Student: How does a minibinder hold on to a site that mixes exposed tryptophans and leucines with charged side chains? The target is a calcineurin-like phosphoesterase domain-containing protein from Pseudomonas.

Target sequence: MSRFSRGRMQNRLVTHKILATNTVGDDWICSDIHGQIDILQSMLLEIDFDPKVDRLIFVGDLIDRGPDSLKALNFVLNSPQYYSVIGNHELLFWASYRDSKLVNKRRGLGGEWADSLSRAEHQRLMQEIERQFPLAISLQTSQGVIGIVHAQSPFDSWRKWKTEPFSSELAKKCTWDWSKSRAGGAMVSEVDVVVSGHIGRNTLIRGNQIWIDTLDTTGRPTILSACDLIGMVSQR

Starting binder: RYLQHELQQITFNDNLTPEEKRARFEVLLREILRVFGEDASEELKAEIMAEFNQLSVDEIPDYINQVFIELF

In silico complex, binder last:
Amino acid sequence: MSRFSRGRMQNRLVTHKILATNTVGDDWICSDIHGQIDILQSMLLEIDFDPKVDRLIFVGDLIDRGPDSLKALNFVLNSPQYYSVIGNHELLFWASYRDSKLVNKRRGLGGEWADSLSRAEHQRLMQEIERQFPLAISLQTSQGVIGIVHAQSPFDSWRKWKTEPFSSELAKKCTWDWSKSRAGGAMVSEVDVVVSGHIGRNTLIRGNQIWIDTLDTTGRPTILSACDLIGMVSQR
Amino acid sequence: RYLQHELQQITFNDNLTPEEKRARFEVLLREILRVFGEDASEELKAEIMAEFNQLSVDEIPDYINQVFIELF
């Protein structure tokens, strides 16, 4: 519970989305890109990503700090093969449309690029984030279920996402909290792997939870196939 | 310099001693409160710093991250 007097989030974000098994191509999970759209596009060529049949699912944090936040955001929002959960940077961008007290915090976290947006463009992007970026995704695969959430799941059972209503507290905790990355290898039940970003270091595994935000340490995001992800945690 | 990012950089820097980390965490927390906690009373800021001073260095990153969550 907040000790600070802050604006409230509206209850318009999607809590959870299920992506059914891709039977025609591959699924790929991509970590935080923070506006590095040119690097991302180069990496998609390297893996022979086929936009006709493959899907790319981001862990959030498409925007802020880097060079091309608007381009990165539009890249994901404008095509049906690209998906993302909401990251803490998109959450702050979204919230700052209605709550001007958050603009200074947005700037302090690297979101100054948004200052050049017209109010209409900010509104349009905020509404697309509401429609397209859930707090969590369950990605179904032939090898199991991959849970996707920006920072961590606050639940010990992934099944809770199917029934948990939206709340501002849930949104803040799942996009910002990192306590599980710092604890021992606790398991999240009812899911084969939980994949997250947010933690800017080398790839980190705790139980069946993996954090893949490698941009700061390597200069590149991490892109992994869905089937590789399940294998990475099952041999622990 | 982005304050949330700096929290992670201090936390994961294995070249810093615990004493060096604590000093940097203290500067960071004061700056977070100054920049983002402008509506908070001086009494609340003092309580936060008092709680911080009672923590082990291993507990500090989660505490500062919780302050961020509350500020958002």

Tutor: It has to cover greasy surface while compensating polar groups for the water they lose. All the structures and changes in binding here are predictions, not measurements.

Student: What happens on mutating the binder's aspartate 39 to tyrosine, in a loop, and proline 61 to serine, in helix 4?

Tutor: That design ranks far worse, so the start remains the baseline. Asp39 originally forms a salt bridge with target Arg6, and Pro61 rests against target Trp178 and Arg182. The mutant cannot be placed reliably, and neither mutation can be blamed alone.

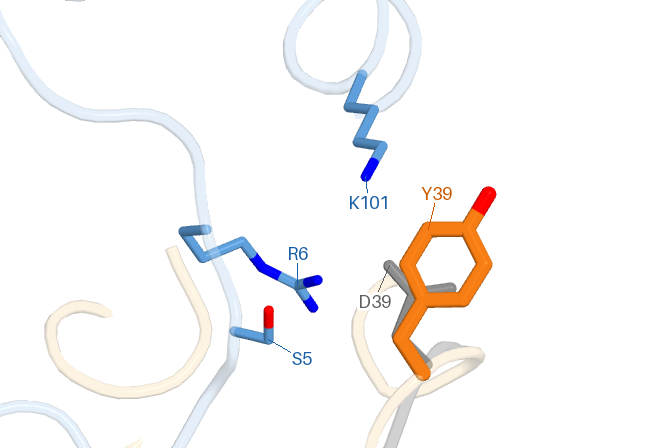
Aspartate 39 to tyrosine is overlaid on the earlier pose, with the old side chain gray, the new one orange, and target Ser5, Arg6 and Lys101 blue. In every panel, a dashed line is a polar contact in that particular model; only those that persist from model to model count as bonds in the text.

Student: And glutamate 70 to aspartate, in helix 4?

Tutor: Predicted binding is essentially unchanged, and the baseline stays. The shorter acid keeps contact with target Ser2 and Phe4 but loses the salt bridge to Arg3, suggesting that this bridge contributes little.

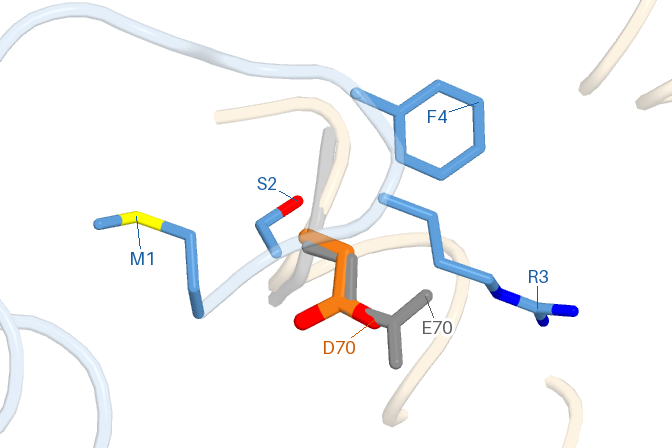
Glutamate 70 to aspartate is shown with target Met1, Ser2, Arg3 and Phe4.

Student: What about proline 61 to arginine by itself?

Tutor: It is predicted to be very damaging and is dropped. No dependable pose emerges. Proline's compact ring fits against target Trp178 and Arg182, where a long, positive side chain might crowd the first and repel the second.

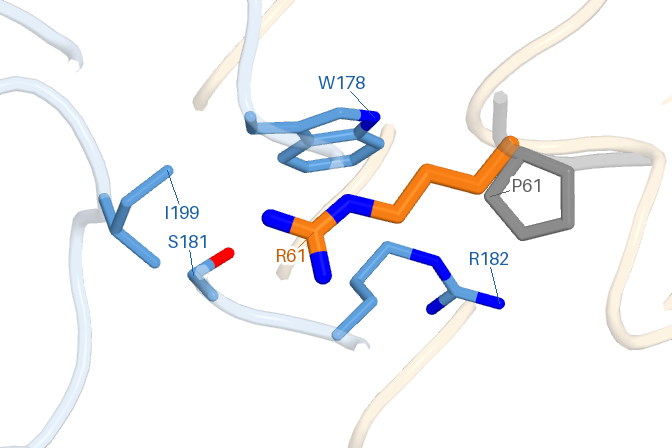
Proline 61 to arginine is overlaid on the earlier pose near target Trp178 and Arg182.

Student: How does glutamine 4 to tyrosine fare, in helix 1?

Tutor: Predicted affinity is higher, and this becomes the baseline. Glutamine touches only target Trp176. Tyrosine keeps that contact, reaches target Leu109 and His198, and hydrogen bonds to His198 and the Trp176 backbone. A broad ring with a polar tip plausibly suits a recess offering both nonpolar surface and hydrogen-bond partners.

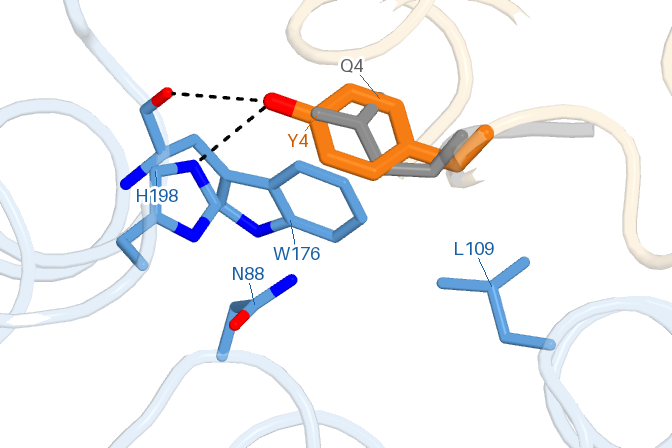
Glutamine 4 to tyrosine is shown among target Asn88, Leu109, Trp176 and His198.

Student: And phenylalanine 72 to arginine, at the binder's C terminus?

Tutor: The design is predicted to bind much worse, so phenylalanine stays. In the baseline, its ring lies against target Leu92, Lys105, Leu109 and Trp176. The mutant's placement is uncertain, but burying a positive charge in this largely greasy patch, beside a lysine, is probably costly.

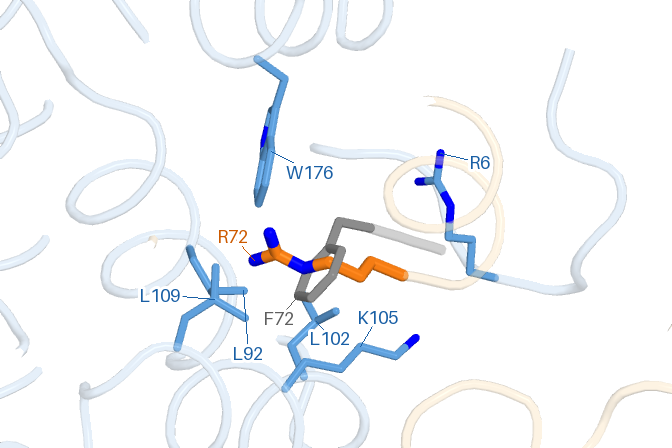
Phenylalanine 72 to arginine is overlaid on the earlier pose near target Leu92, Lys105, Leu109 and Trp176.

Student: What does tyrosine 2 to aspartate do, in the N-terminal loop?

Tutor: Predicted binding is improved, and the mutation joins Tyr4 in the baseline. Tyrosine contacts target Arg65, Leu109 and Gly110; aspartate keeps the first two and adds a salt bridge to Arg65. Binder Arg1 and Leu3 also gain backbone hydrogen bonds to target Gly110 and Gly108, respectively. The small acid may both pair charges and let the backbone settle closer.

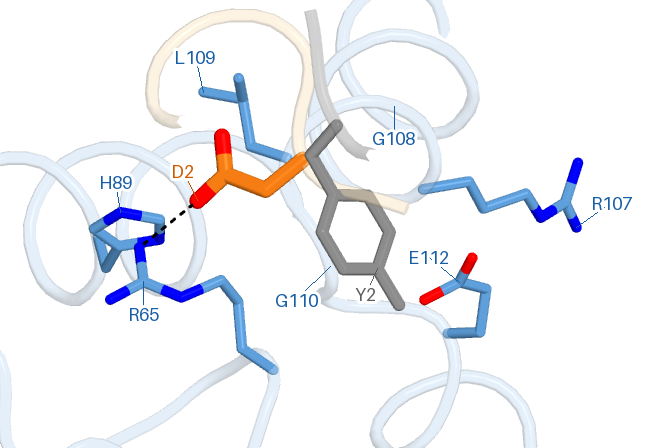
Tyrosine 2 to aspartate is shown with target Arg65, His89, Gly108, Leu109 and Gly110.

Student: What about aspartate 39 to lysine?

Tutor: It ranks far worse and is discarded. In this baseline Asp39 only grazes target Ser5 and Lys101, and lysine finds no lasting partner, so local contacts don't explain the drop. Elsewhere some contacts form and others vanish, including that between binder Asp2 and target Arg65.

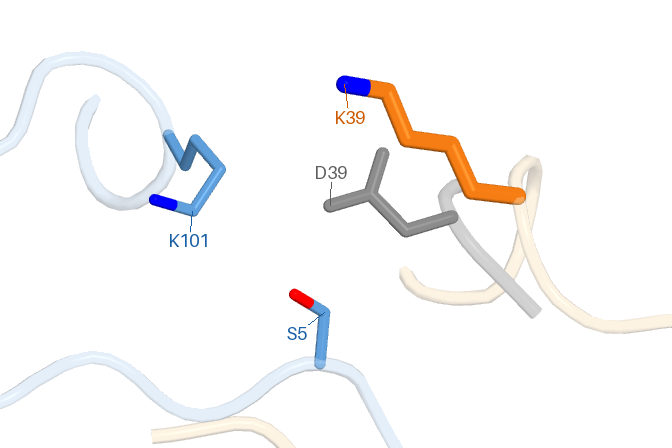
Aspartate 39 to lysine is shown with target Ser5 and Lys101.

Student: And aspartate 58 to glutamate, in helix 4?

Tutor: This is predicted to be tolerated, without a gain, so the baseline stands. Either acid merely brushes target Arg182, and the extra length seems to reach nothing useful.

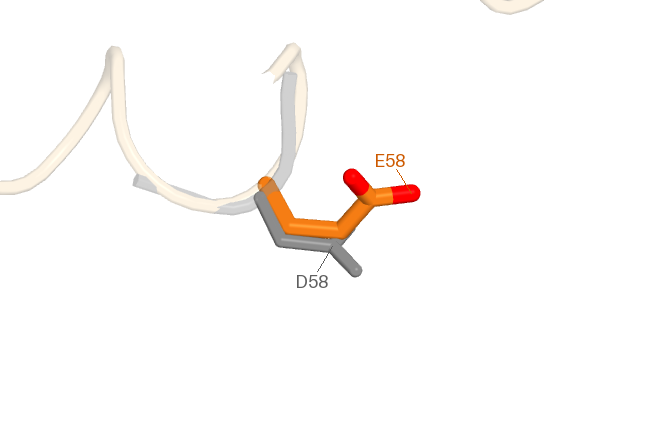
Aspartate 58 to glutamate is shown with no target residue close enough to draw.

Student: How about leucine 33 to arginine, in helix 2?

Tutor: The design ranks about the same and is not kept. Target Phe4 loses its contacts with this position and with binder Ile48 and Val67, while binder Glu47 gains a salt bridge to target Arg3. Either the Phe4 patch matters little or new contacts compensate.

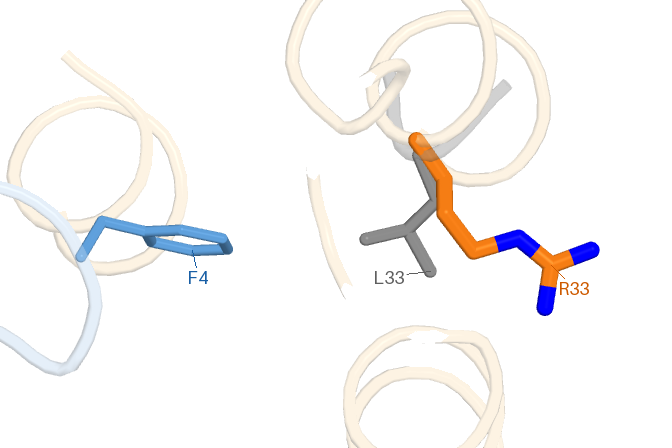
Leucine 33 to arginine is shown with target Phe4.

Student: What comes of histidine 5 to lysine, in helix 1?

Tutor: Predicted affinity is about level, and histidine stays. Its hydrogen bond to target Asp216 gives way to a salt bridge, but the binder's backbone bonds to target Gly108 and Gly110 disappear. The gain and losses may cancel.

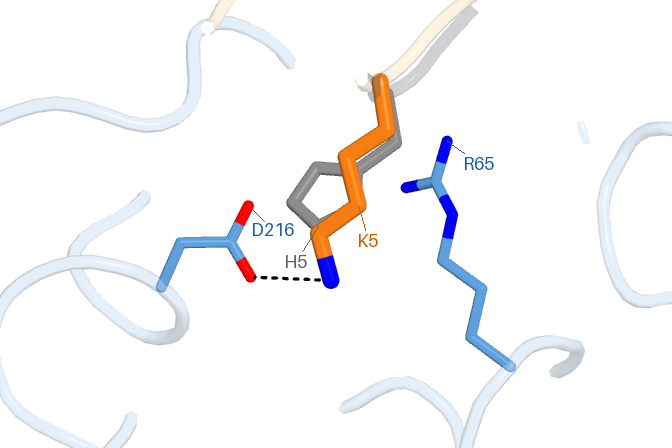
Histidine 5 to lysine is shown with target Arg65 and Asp216.

Student: And leucine 7 to glutamate, in helix 1, with leucine 71 to methionine, in helix 4?

Tutor: Predicted binding is sharply reduced, and neither is kept. Methionine preserves leucine's contacts with target Phe4 and Lys105. Glu7, however, hardly reaches target Trp178, which Leu7 covers, and binder Gln8 and Thr11 lose that ring too. Uncovering the tryptophan is the likelier cause, though the pair doesn't isolate it.

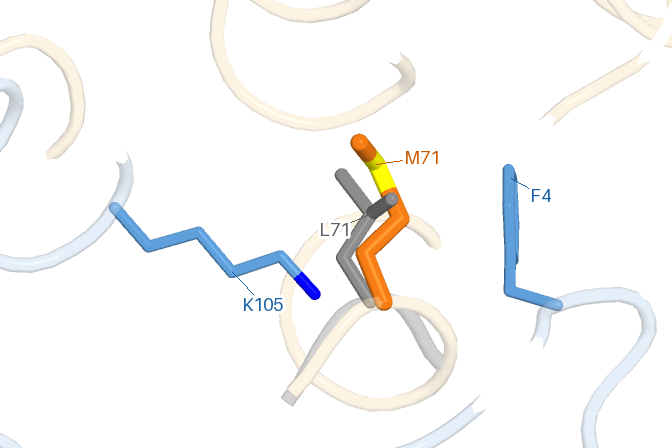
Leucine 71 to methionine is shown with target Phe4 and Lys105.

Student: What about isoleucine 32 to valine, in helix 2, with glutamate 51 to arginine, in helix 3?

Tutor: Together they are predicted to be advantageous, and both enter the baseline. The contacts don't readily say why. Position 32 has no persistent target partner before or after, and Arg51 gives up glutamate's salt bridge to target Arg3. Binder Glu38 gains contact with target Asn104, while some packing around target Phe4 and Gly108 goes. Neither mutation can take individual credit.

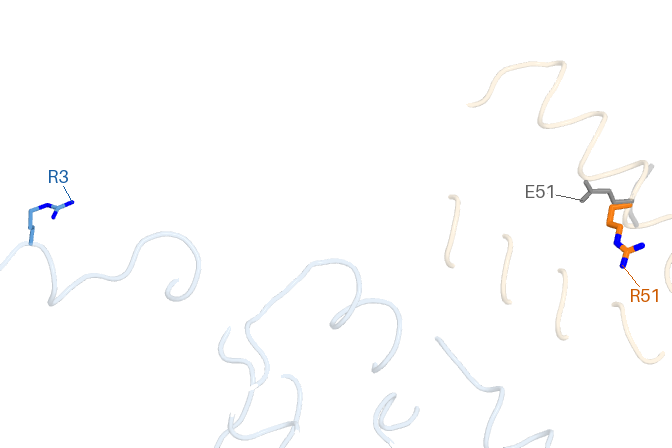
Glutamate 51 to arginine is shown with target Arg3.

Student: How do aspartate 2 to arginine and leucine 3 to tryptophan fare, where helix 1 begins?

Tutor: Predicted affinity is far lower, so the baseline holds. There, Asp2 pairs with target Arg65 and hydrogen bonds to target His89, while Leu3 lies against target Gly108. The mutant has no trustworthy pose. Arginine may repel Arg65, tryptophan may be too bulky for this close approach, or both.

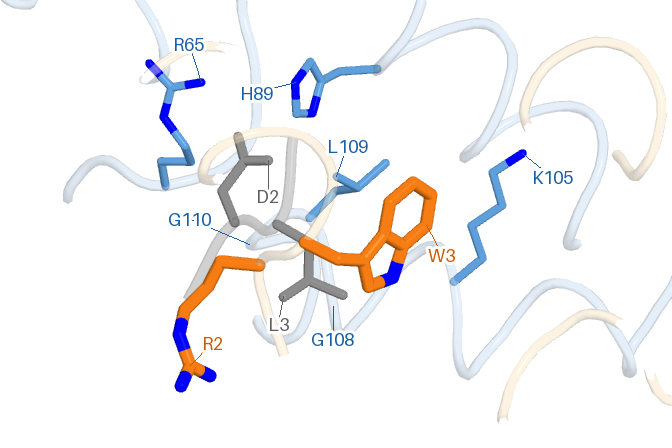
Aspartate 2 to arginine and leucine 3 to tryptophan are shown with target Arg65, His89 and Gly108.

Student: And leucine 7 to aspartate with phenylalanine 12 to lysine, both in helix 1?

Tutor: This design ranks far worse and is set aside. Leu7 normally covers target Trp178, and Phe12 meets target Ile199 and Arg201. The new contacts can't be assigned with confidence, but both mutations put charges where nonpolar packing is presumably needed.

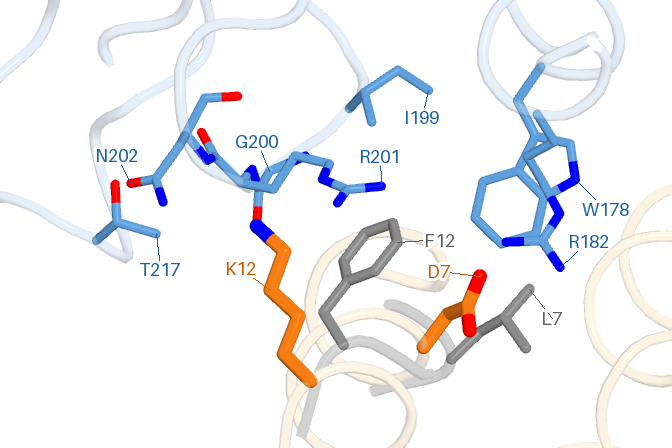
Leucine 7 to aspartate and phenylalanine 12 to lysine are overlaid on the earlier pose near target Trp178, Ile199 and Arg201.

Student: What about arginine 1 to lysine, at the N terminus, with phenylalanine 12 to threonine?

Tutor: It is predicted to bind worse and is not carried forward. Lys1 keeps the backbone bond to target Gly110. Thr12 still touches target Arg201 but no longer Ile199, and binder Gln8 and Thr11 lose contacts with target Gly200 and Trp178, respectively. That points toward the smaller side chain at position 12, without ruling out Lys1.

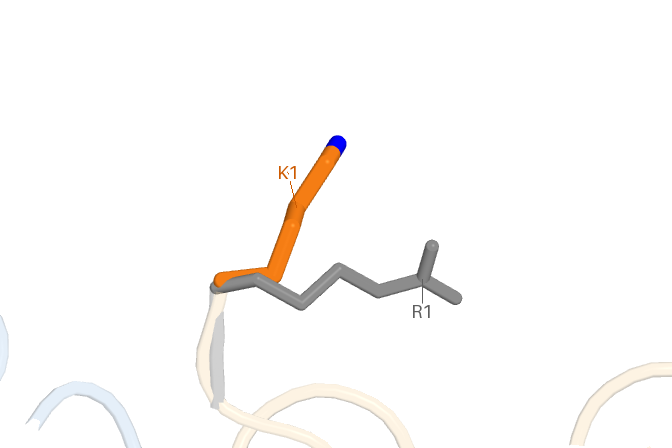
Arginine 1 to lysine is shown with no target residue near enough to draw.

Student: Which design is best overall?

Tutor: The one combining tyrosine 2 to aspartate, glutamine 4 to tyrosine, isoleucine 32 to valine and glutamate 51 to arginine. It ranks far better than the start, and its interface is confidently predicted.

Final binder: RDLYHELQQITFNDNLTPEEKRARFEVLLREVLRVFGEDASEELKAEIMARFNQLSVDEIPDYINQVFIELF

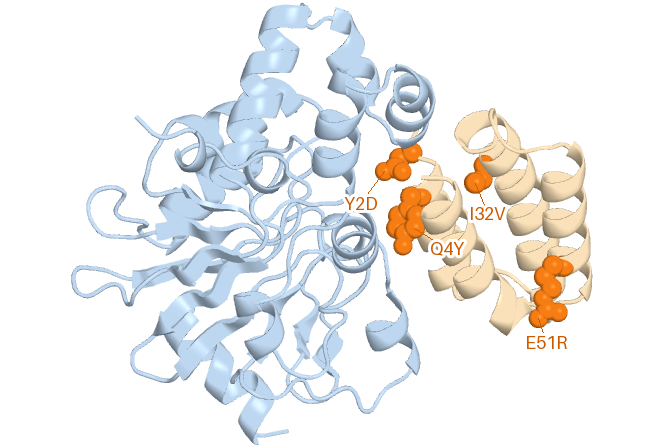
The final complex shows the target in pale blue and the binder in pale orange, with the mutated side chains as orange spheres.

Student: So what does this target want from a binder?

Tutor: The predictions favor a small acid at binder position 2, facing target Arg65, with the neighboring backbone bonded to target Gly108 and Gly110. At position 4 they favor tyrosine, whose ring meets target Trp176 and which also hydrogen bonds to target His198.

They also favor keeping nonpolar cover: binder Leu7 and Pro61 on target Trp178, Phe12 on target Ile199, and Phe72 against target Leu91 and Leu92. The evidence for positions 7 and 12 comes only from paired mutations. Around these, binder Gln8 and Asn65 bond to the target backbone and Asp62 pairs with target Arg182, although no mutation tests them. Asp39 seems worth keeping, as does the Val32 and Arg51 pair, for reasons the contacts leave unclear.

The predictions disfavor arginine at positions 61 and 72 and, less directly, a charge at 7 or 12 or a positive charge at 2. Salt bridges alone are a poor guide, since adding one at position 5 or removing one at 70 leaves predicted binding about the same.